The target is a thioredoxin family protein from Gammaproteobacteria.

Target sequence: MQAMTIGFNSEYAEEAPSLEEIEGLKGPVLLEFGAPWCGHCQAARDAIEDTMKSNADMAHIKVFDGKGKRLGRQFGVKLWPTLILLQDGQEVKRIVRFTSKVEVRELLAYCSVLSKP

Starting antibody Fv, numbered sequentially along each chain: VH: DVQLQESGPSLVKPSQTLSLTCSVTGDTDGVLYWSWIRKFPGNRLEYMGFVDNADDTNYNPSLKSRISITRDTSKNQYYLDLNSVTTEDTATYYCANIDTHYWGQGTLVTVSA VL: DIVLTQSPATLSVTPGNSVSLSCRASQSVSKYLHWYQQKSHESPRLLIKYASTLESGIPSRFSGSGSGTDFTLSINSVETEDFGMYFCQQMYNGPLTFGGGTKLEIK

Computed backbone of the complex, before any changes:
């Protein structure tokens, strides 16, 4: 899937997956909206990267948002960065304009609870 | 499609505040950053700063003590105030959405005694 | 701040010939570099986004290449409407910065 890596994703993709492609995903996925020149996104980068090192098997979709970007509109993204935890293609939780790795770790903790039998 | 239009004085005296308005029309859904950029005589472009949809600002450090960018969403406008101008502030001023690459027409402001 | 150095400052060309314009960044900007054209008394017009993606409505004689620190805008078979200023802009790290420009003029 374009825009997706396993583990930390370091680059924003101009083309995003469709909503249908997102809804077909299995397991936990971190969906990130933003832009590289966005100051809040820059401030959040280390927190995301550090947390993803402890979650190296998790898929990470990283895409540009903005005017005309359908996926961001479909998820109602208003501010950057927005991190959304998906489970089986469905939004579980999101955080916006965070600056600490605690917030990112807490977000990802929802997938650990949900994925345990 | 977004349309941007600058308005304000074309002549400002040294030591005064340069104040410009950007009027915004069209569909702004998905536009997050409301910027000002200027072009000096000699064609050098300078990013001045932005205000975002949460009213957070980011200013070029070279202007930080003199610049203010604000907005009034009820009027679909955003504003530039540049304090204590000198003749070196003579430039064409653009409002722009750099995240979507929309630019206004630009307005020439001359700073002269 | 990321400094973008454009060369040459002025490029004289006879219509029909091809040219290349250079933009060099003081540090890597990955592919987050855009090219603008600005004619006299007009607003800047986006030509190339993300180093190599042609903006919709821009003639195919324009192309961009490069990544990291070295970028090139190429114009195959320059037309009289192409004369004017060309700027590169990085959108990788703030503050956003522009190159000093290359003036394309008739020889």
């Amino acid at each position: 899937m374009q825009a997706m890596t396993i583990g930390f994703n370091s680059e924003y993709a101009e083309e995003a997956p469709s909503l249908e492609e997102i809804e077909g995903l299995k397991g936990p996925v971190l969906l990130e909206f933003g832009a590289p020149w966005c100051g809040h996104c820059q401030a959040a980068r280390d927190a995301i990267e550090d947390t993803m090192k402890s979650n190296a098997d998790m898929a990470h979709i990283k895409v540009f948002d903005g005017k005309g970007k359908r996926l961001g509109r479909q998820f109602g993204v208003k501010l950057w960065p927005t991190l959304i935890l998906l489970q089986d293609g469905q939004e579980v939780k999101r955080i916006v304009r965070f600056t600490s790795k605690v917030e990112v770790r807490e977000l990802l903790a929802y997938c650990s609870v949900l994925s345990k039998p | 499609d977004v349309q941007l239009q600058e308005s304000g004085p074309s002549l400002v005296k040294p030591s005064q505040t340069l104040s410009l308005t950007c009027s915004v029309t069209g569909d702004t859904d998905g536009v997050l950053y409301w910027s000002w950029i200027r072009k000096f005589p000699g064609n050098r472009l300078e990013y001045m700063g932005f205000v975002d949809n949460a009213d957070d600002t980011n200013y070029n450090p070279s202007l930080k003590s003199r610049i203010s960018i604000t907005r009034d969403t009820s009027k679909n406008q955003y504003y530039l105030d540049l304090n204590s101008v000198t003749t070196e502030d003579t430039a064409t001023y653009y409002c722009a959405n750099i995240d979507t690459h929309y630019w206004g027409q630009g307005t020439l402001v001359t700073v002269s005694a | 701040d990321i400094v973008l150095t454009q060369s040459p400052a002025t490029l004289s060309v006879t219509p029909g010939n091809s040219v290349s314009l250079s933009c060099r960044a003081s540090q890597s900007v990955s592919k987050y570099l855009h090219w603008y054209q600005q004619k006299s008394h007009e607003s800047p017009r986006l030509l190339i986004k993300y180093a190599s993606t042609l903006e919709s409505g821009i003639p195919s004689r324009f192309s961009g290449s490069g990544s990291g620190t070295d970028f090139t805008l190429s114009i195959n078979s320059v037309e009289t409407e192409d004369f004017g200023m060309y700027f590169c802009q990085q959108m990788y790290n703030g503050p956003l910065t522009f190159g000093g420009g290359t003036k394309l003029e008739i020889k």

All structures and effects described here are computational predictions, not measurements.

## Heavy 27 and light 91

Substituting heavy aspartate 27 to tyrosine and light methionine 91 to isoleucine is expected to reduce affinity. In the starting reference, Asp27 in CDR-H1 forms a salt bridge and a backbone hydrogen bond with target Lys67, while Met91 in CDR-L3 packs against target Trp37. Tyrosine removes the charge, and isoleucine is shorter and branched. Either could matter, but the mutant cannot be placed reliably on the target.

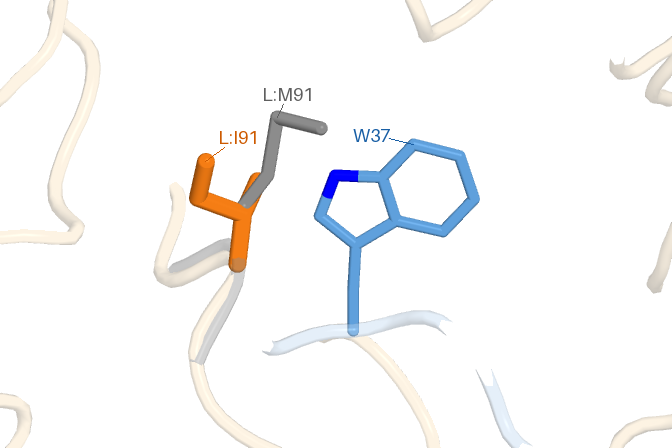
Light methionine 91 to isoleucine beside target Trp37, with the old side chain gray, the new one orange and target residues blue. Dashes in these pictures mark polar contacts in a single prediction; the description keeps to bonds found in a majority of the models.

## Light 94

Changing light glycine 94 to methionine, in CDR-L3, is predicted to be helpful. Glycine only grazes target Gln42, whereas methionine brushes target Trp37. A nonpolar side chain may suit that aromatic ring, but the touch is faint and heavy Asp99 loses its own packing there, so the contacts explain little. This mutant becomes the reference.

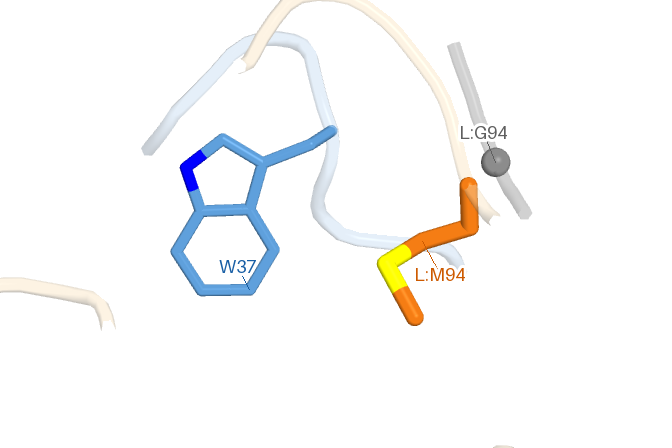
Light glycine 94 to methionine, near target Trp37.

## Heavy 29 and light 32

The mutant combining heavy aspartate 29 to asparagine with light tyrosine 32 to methionine is predicted to bind much worse. In the reference, Asp29 in CDR-H1 pairs with target Arg73, and Tyr32 in CDR-L1 rests against target Pro36 and Phe64. The substitutions remove a negative charge and a flat ring, both plausible losses, though no trustworthy pose emerges to show their effects.

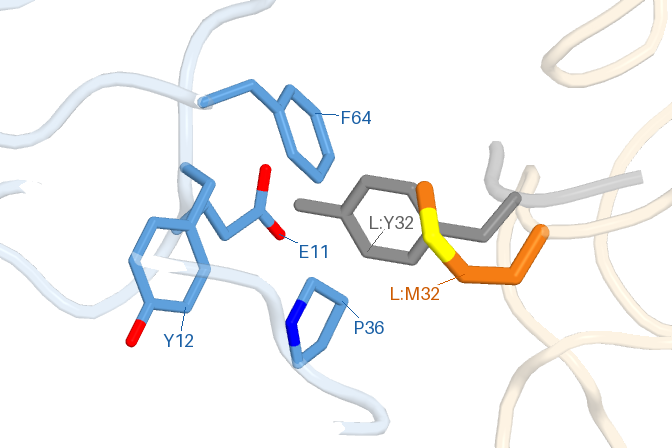
Light tyrosine 32 to methionine, with target Glu11, Tyr12, Pro36 and Phe64.

## Heavy 27 and 29

Heavy aspartate 27 to lysine, together with heavy aspartate 29 to asparagine, is expected to reduce affinity sharply. The two aspartates normally meet target Lys67 and Arg73. Reversing one charge and neutralizing the other probably leaves CDR-H1 poorly matched to this positive patch, although the mutant's position is too uncertain to inspect.

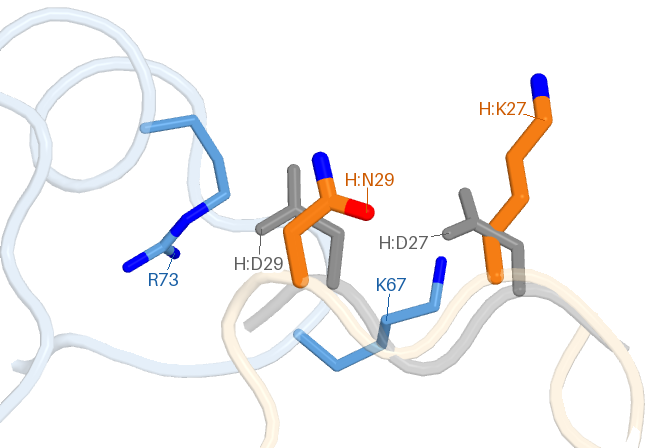
Heavy aspartate 27 to lysine and aspartate 29 to asparagine, with target Lys67 and Arg73.

## Heavy 33 and 99

Pairing heavy tyrosine 33 to isoleucine with heavy aspartate 99 to glutamine is predicted to be very harmful. Tyr33 in CDR-H1 packs against target Trp37 and Trp80, while Asp99 in CDR-H3 only skims target Gly66, Lys67 and Trp80. Losing the aromatic ring seems the likelier cause, but the mutant has no dependable pose and neither substitution is tested alone.

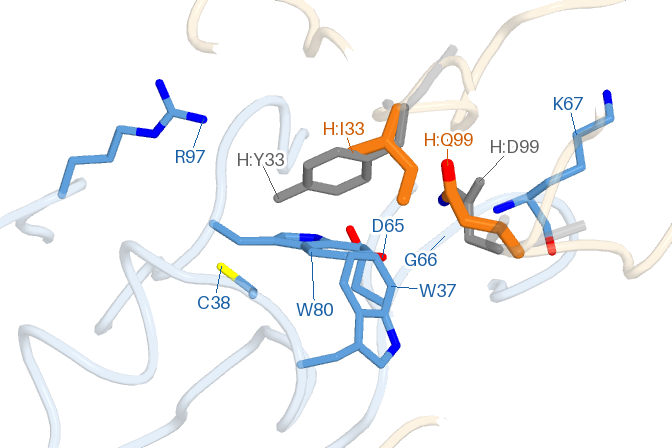
Heavy tyrosine 33 to isoleucine and aspartate 99 to glutamine, amid target Trp37, Cys38, Asp65, Gly66, Lys67, Trp80 and Arg97.

## Light 50 and 94

Light tyrosine 50 to arginine and light methionine 94 to isoleucine are together predicted to be harmless, with no clear gain. Tyr50 in CDR-L2 packs against target Glu14 and Phe64; arginine gives up Phe64 but adds a salt bridge to Glu14. Ile94 settles against target Trp37, which Met94 only brushes. The gains may simply offset the lost aromatic packing, and the reference stays.

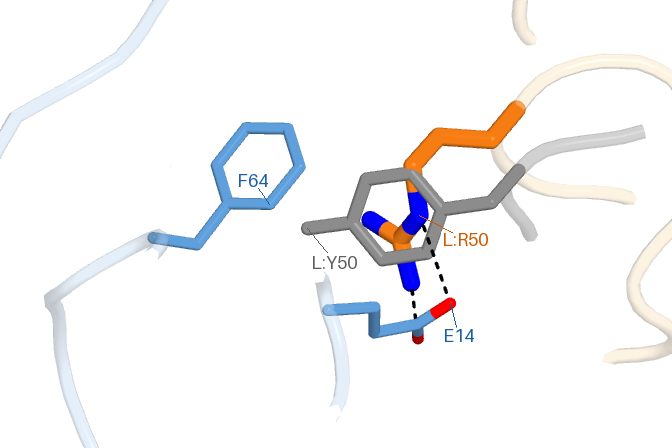
Light tyrosine 50 to arginine, with target Glu14 and Phe64.

## Heavy 29 and 52

With heavy aspartate 29 to glutamate and heavy aspartate 52 to arginine, the antibody is predicted to bind far worse. Glutamate keeps the charge that pairs with target Arg73, at greater length. Asp52 in CDR-H2 forms a salt bridge with target Arg97, so arginine here would bring like charges together. Repulsion is a reasonable guess, but the modelled complex is too uncertain to confirm it.

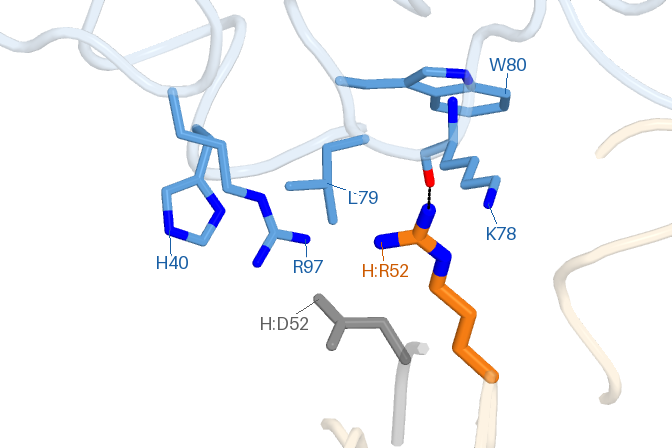
Heavy aspartate 52 to arginine, with target His40, Lys78, Leu79, Trp80 and Arg97.

## Heavy 31 and 56

Substituting heavy valine 31 to phenylalanine and heavy aspartate 56 to glutamate is expected to enhance affinity greatly. Phe31 in CDR-H1 packs against target Lys67 as valine does, but offers a broader nonpolar face. Glu56 in CDR-H2 keeps the hydrogen bond to target His40 and the salt bridge to target Arg97, though it no longer packs on His40.

Elsewhere, heavy Asn53 gains a hydrogen bond to the backbone of target Lys78, and heavy Val2 leaves Lys67. The larger side chains may seat both loops better. The pair is carried into the new reference.

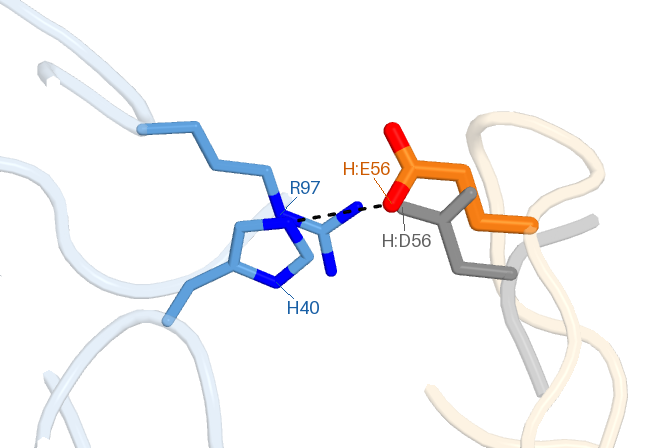
Heavy aspartate 56 to glutamate, with target His40 and Arg97.

## Light 32

On its own, light tyrosine 32 to tryptophan is expected to reduce affinity. The larger ring keeps target Pro36 and Phe64 and also reaches target Tyr12, while light Tyr92 gains packing on Pro36 and a backbone hydrogen bond with target Trp37. However, light Thr53 loses its hydrogen bond to target Glu14. The bulk may displace the light chain, so added contact need not mean a better fit.

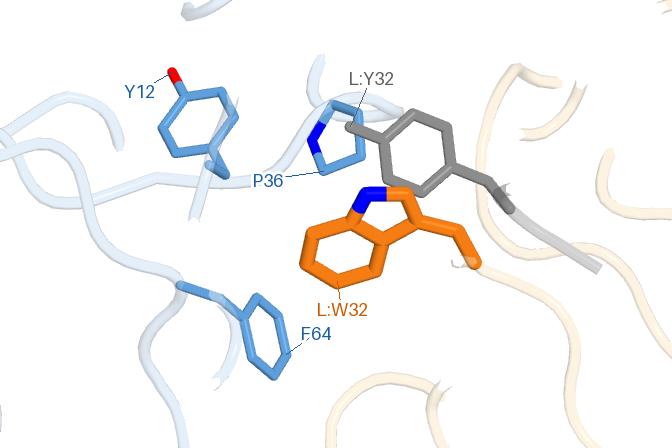
Light tyrosine 32 to tryptophan, with target Tyr12, Pro36 and Phe64.

## Heavy 101 and light 92

The mutant carrying heavy histidine 101 to aspartate and light tyrosine 92 to lysine is predicted to bind better. Position 101 in CDR-H3 has no stable target contact before or after. In CDR-L3, Tyr92 only grazes the target, whereas Lys92 forms a backbone-to-backbone hydrogen bond with target Trp37. That bond does not require lysine, as the previous mutant shows.

Heavy Tyr33 also gains a hydrogen bond to target Arg97, although heavy Leu32 loses target Leu79 and light Lys49 approaches the like-charged target Lys69. The benefit may be indirect, and both substitutions join the reference.

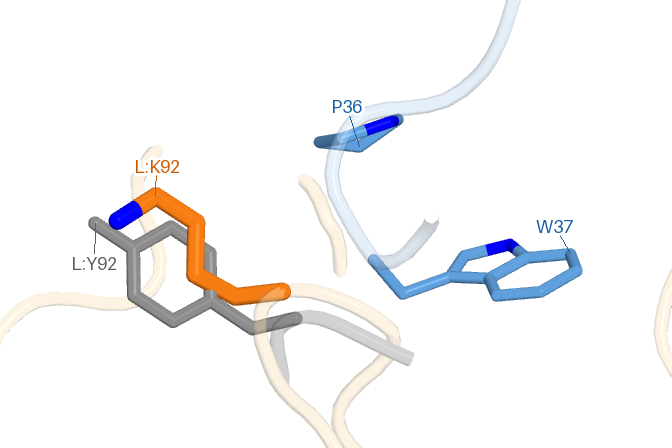
Light tyrosine 92 to lysine, with target Pro36 and Trp37.

## Heavy 31 and 56 revisited

Combining heavy phenylalanine 31 to isoleucine with heavy glutamate 56 to aspartate is predicted to be harmful. Ile31 still packs against target Lys67, and Asp56 still bonds to target His40 and Arg97, even regaining packing on His40. Yet the hydrogen bond from heavy Asn53 to target Lys78 disappears. This suggests that the larger pair supports that bond, without showing which member matters.

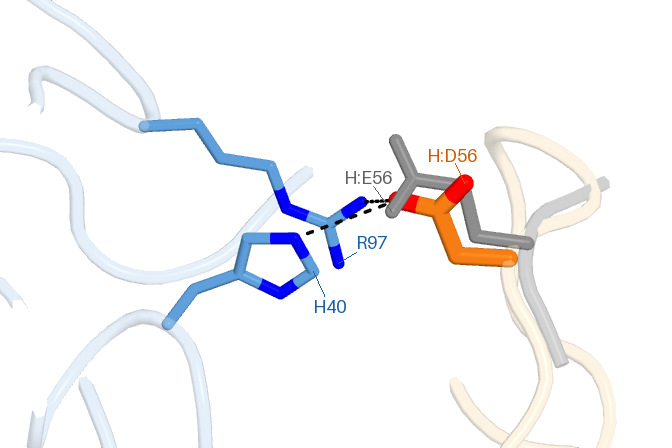
Heavy glutamate 56 to aspartate, with target His40 and Arg97.

## Heavy 33 and light 32

A steep drop in affinity is expected from heavy tyrosine 33 to phenylalanine plus light tyrosine 32 to histidine. Phenylalanine keeps a ring for target Trp37 and Trp80 but lacks the hydroxyl that presumably bonds to target Arg97. Histidine offers target Pro36 and Phe64 a smaller, more polar ring. With no reliable pose for the mutant, these explanations remain tentative.

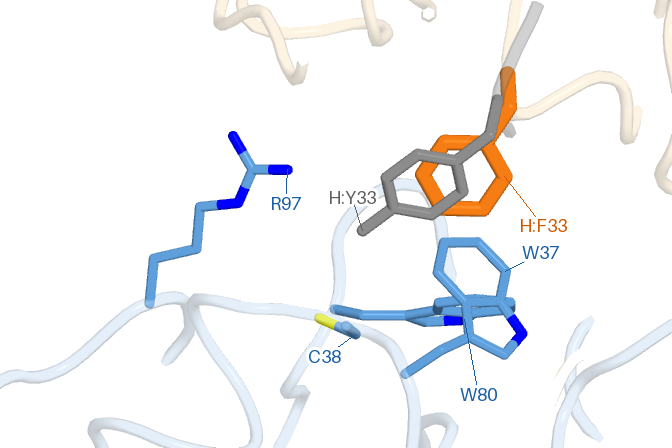
Heavy tyrosine 33 to phenylalanine, with target Trp37, Cys38, Trp80 and Arg97.

## Heavy 27 and 56

Changing heavy aspartate 27 to tryptophan and heavy glutamate 56 to serine is predicted to be very harmful. Trp27 loses hold of target Lys67, and the short, neutral Ser56 scarcely reaches target His40 and Arg97. Heavy Asp29 also loses its salt bridge to target Arg73. New hydrogen bonds from light Tyr32 and Tyr50 apparently cannot replace these charge pairs.

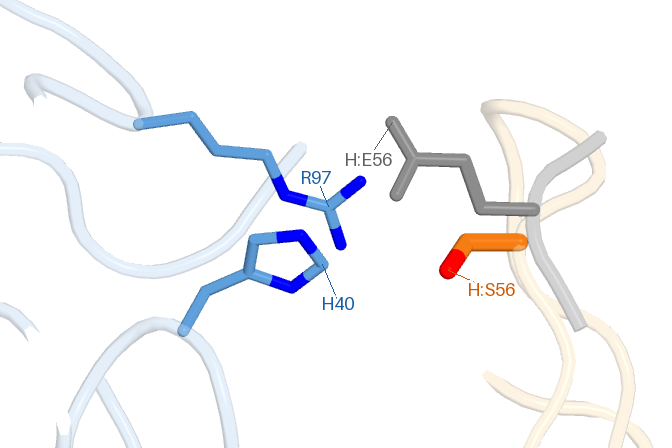
Heavy glutamate 56 to serine, with target His40 and Arg97.

## Heavy 27 and 50

The mutant with heavy aspartate 27 to glycine and heavy phenylalanine 50 to histidine is predicted to bind much worse. Gly27 drops both bonds to target Lys67. Phe50 in CDR-H2 packs against target Trp37, which the more polar histidine only grazes. These losses seem to outweigh light-chain gains, including a salt bridge from Lys49 to target Glu14.

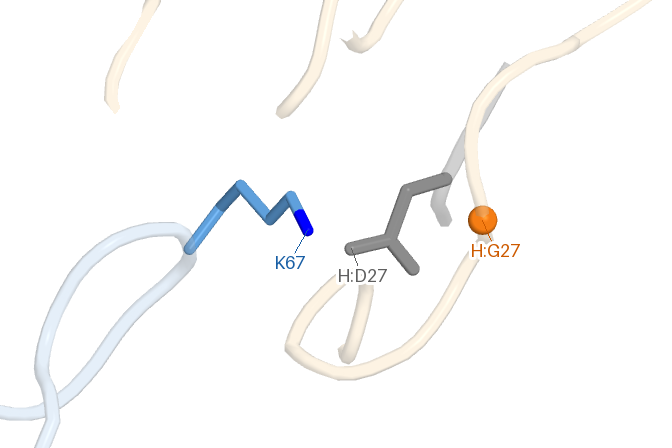
Heavy aspartate 27 to glycine, beside target Lys67.

## Heavy 29 and 54

Heavy aspartate 29 to tyrosine with heavy alanine 54 to valine is expected to reduce affinity severely. Tyr29 trades the salt bridge with target Arg73 for a glancing touch, while Val54 in CDR-H2 packs against target Leu79 as alanine does. Heavy Asp27 and Gly30 also lose their bonds to target Lys67, although heavy Asp99 gains one. CDR-H1 appears to have slipped, and the reference is kept.

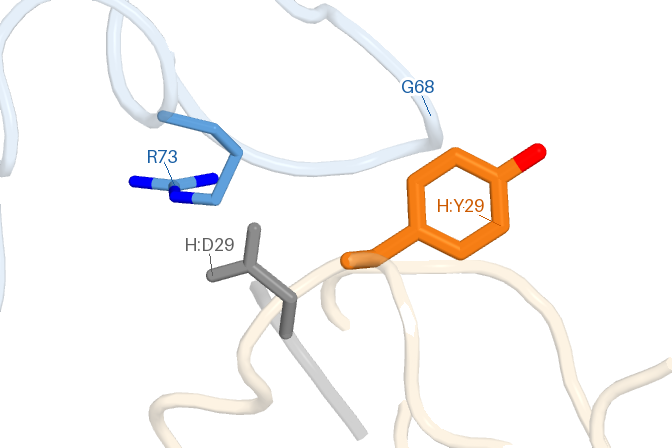
Heavy aspartate 29 to tyrosine, with target Gly68 and Arg73.

## What the predictions favor

The best design carries heavy Phe31, Glu56 and Asp101 with light Lys92 and Met94. Its interface is modelled confidently, and it is predicted to bind far better than the starting antibody.

Final sequence: VH: DVQLQESGPSLVKPSQTLSLTCSVTGDTDGFLYWSWIRKFPGNRLEYMGFVDNADETNYNPSLKSRISITRDTSKNQYYLDLNSVTTEDTATYYCANIDTDYWGQGTLVTVSA VL: DIVLTQSPATLSVTPGNSVSLSCRASQSVSKYLHWYQQKSHESPRLLIKYASTLESGIPSRFSGSGSGTDFTLSINSVETEDFGMYFCQQMKNMPLTFGGGTKLEIK

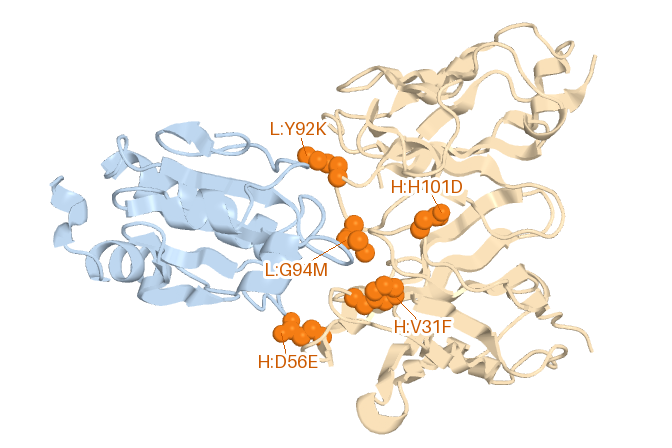
The whole final complex, with the target pale blue, the antibody pale orange and side chains that differ from the start as orange spheres.

The predictions favor acidic side chains facing the target's positive residues: heavy Asp27 at Lys67, Asp29 at Arg73, and Asp52 and Glu56 at Arg97. Glu56 does best alongside heavy Phe31, which packs against Lys67.

Target Trp37 is the nonpolar hub, surrounded by heavy Tyr33, Phe50 and Ile98 and light Met91, Met94 and Leu96. Heavy Tyr33 also meets target Trp80 and Arg97, and a nonpolar side chain is favored over glycine at light 94. Against target Pro36 and Phe64, tyrosine is the best residue tried at light 32, while light 50 tolerates arginine facing target Glu14, at least alongside Ile94.

The changes to avoid are removing or reversing the heavy-chain negative charges, replacing the rings at heavy 33 and 50, and enlarging light 32. Most of these are tested only in pairs, so the overall pattern is firmer than any single assignment.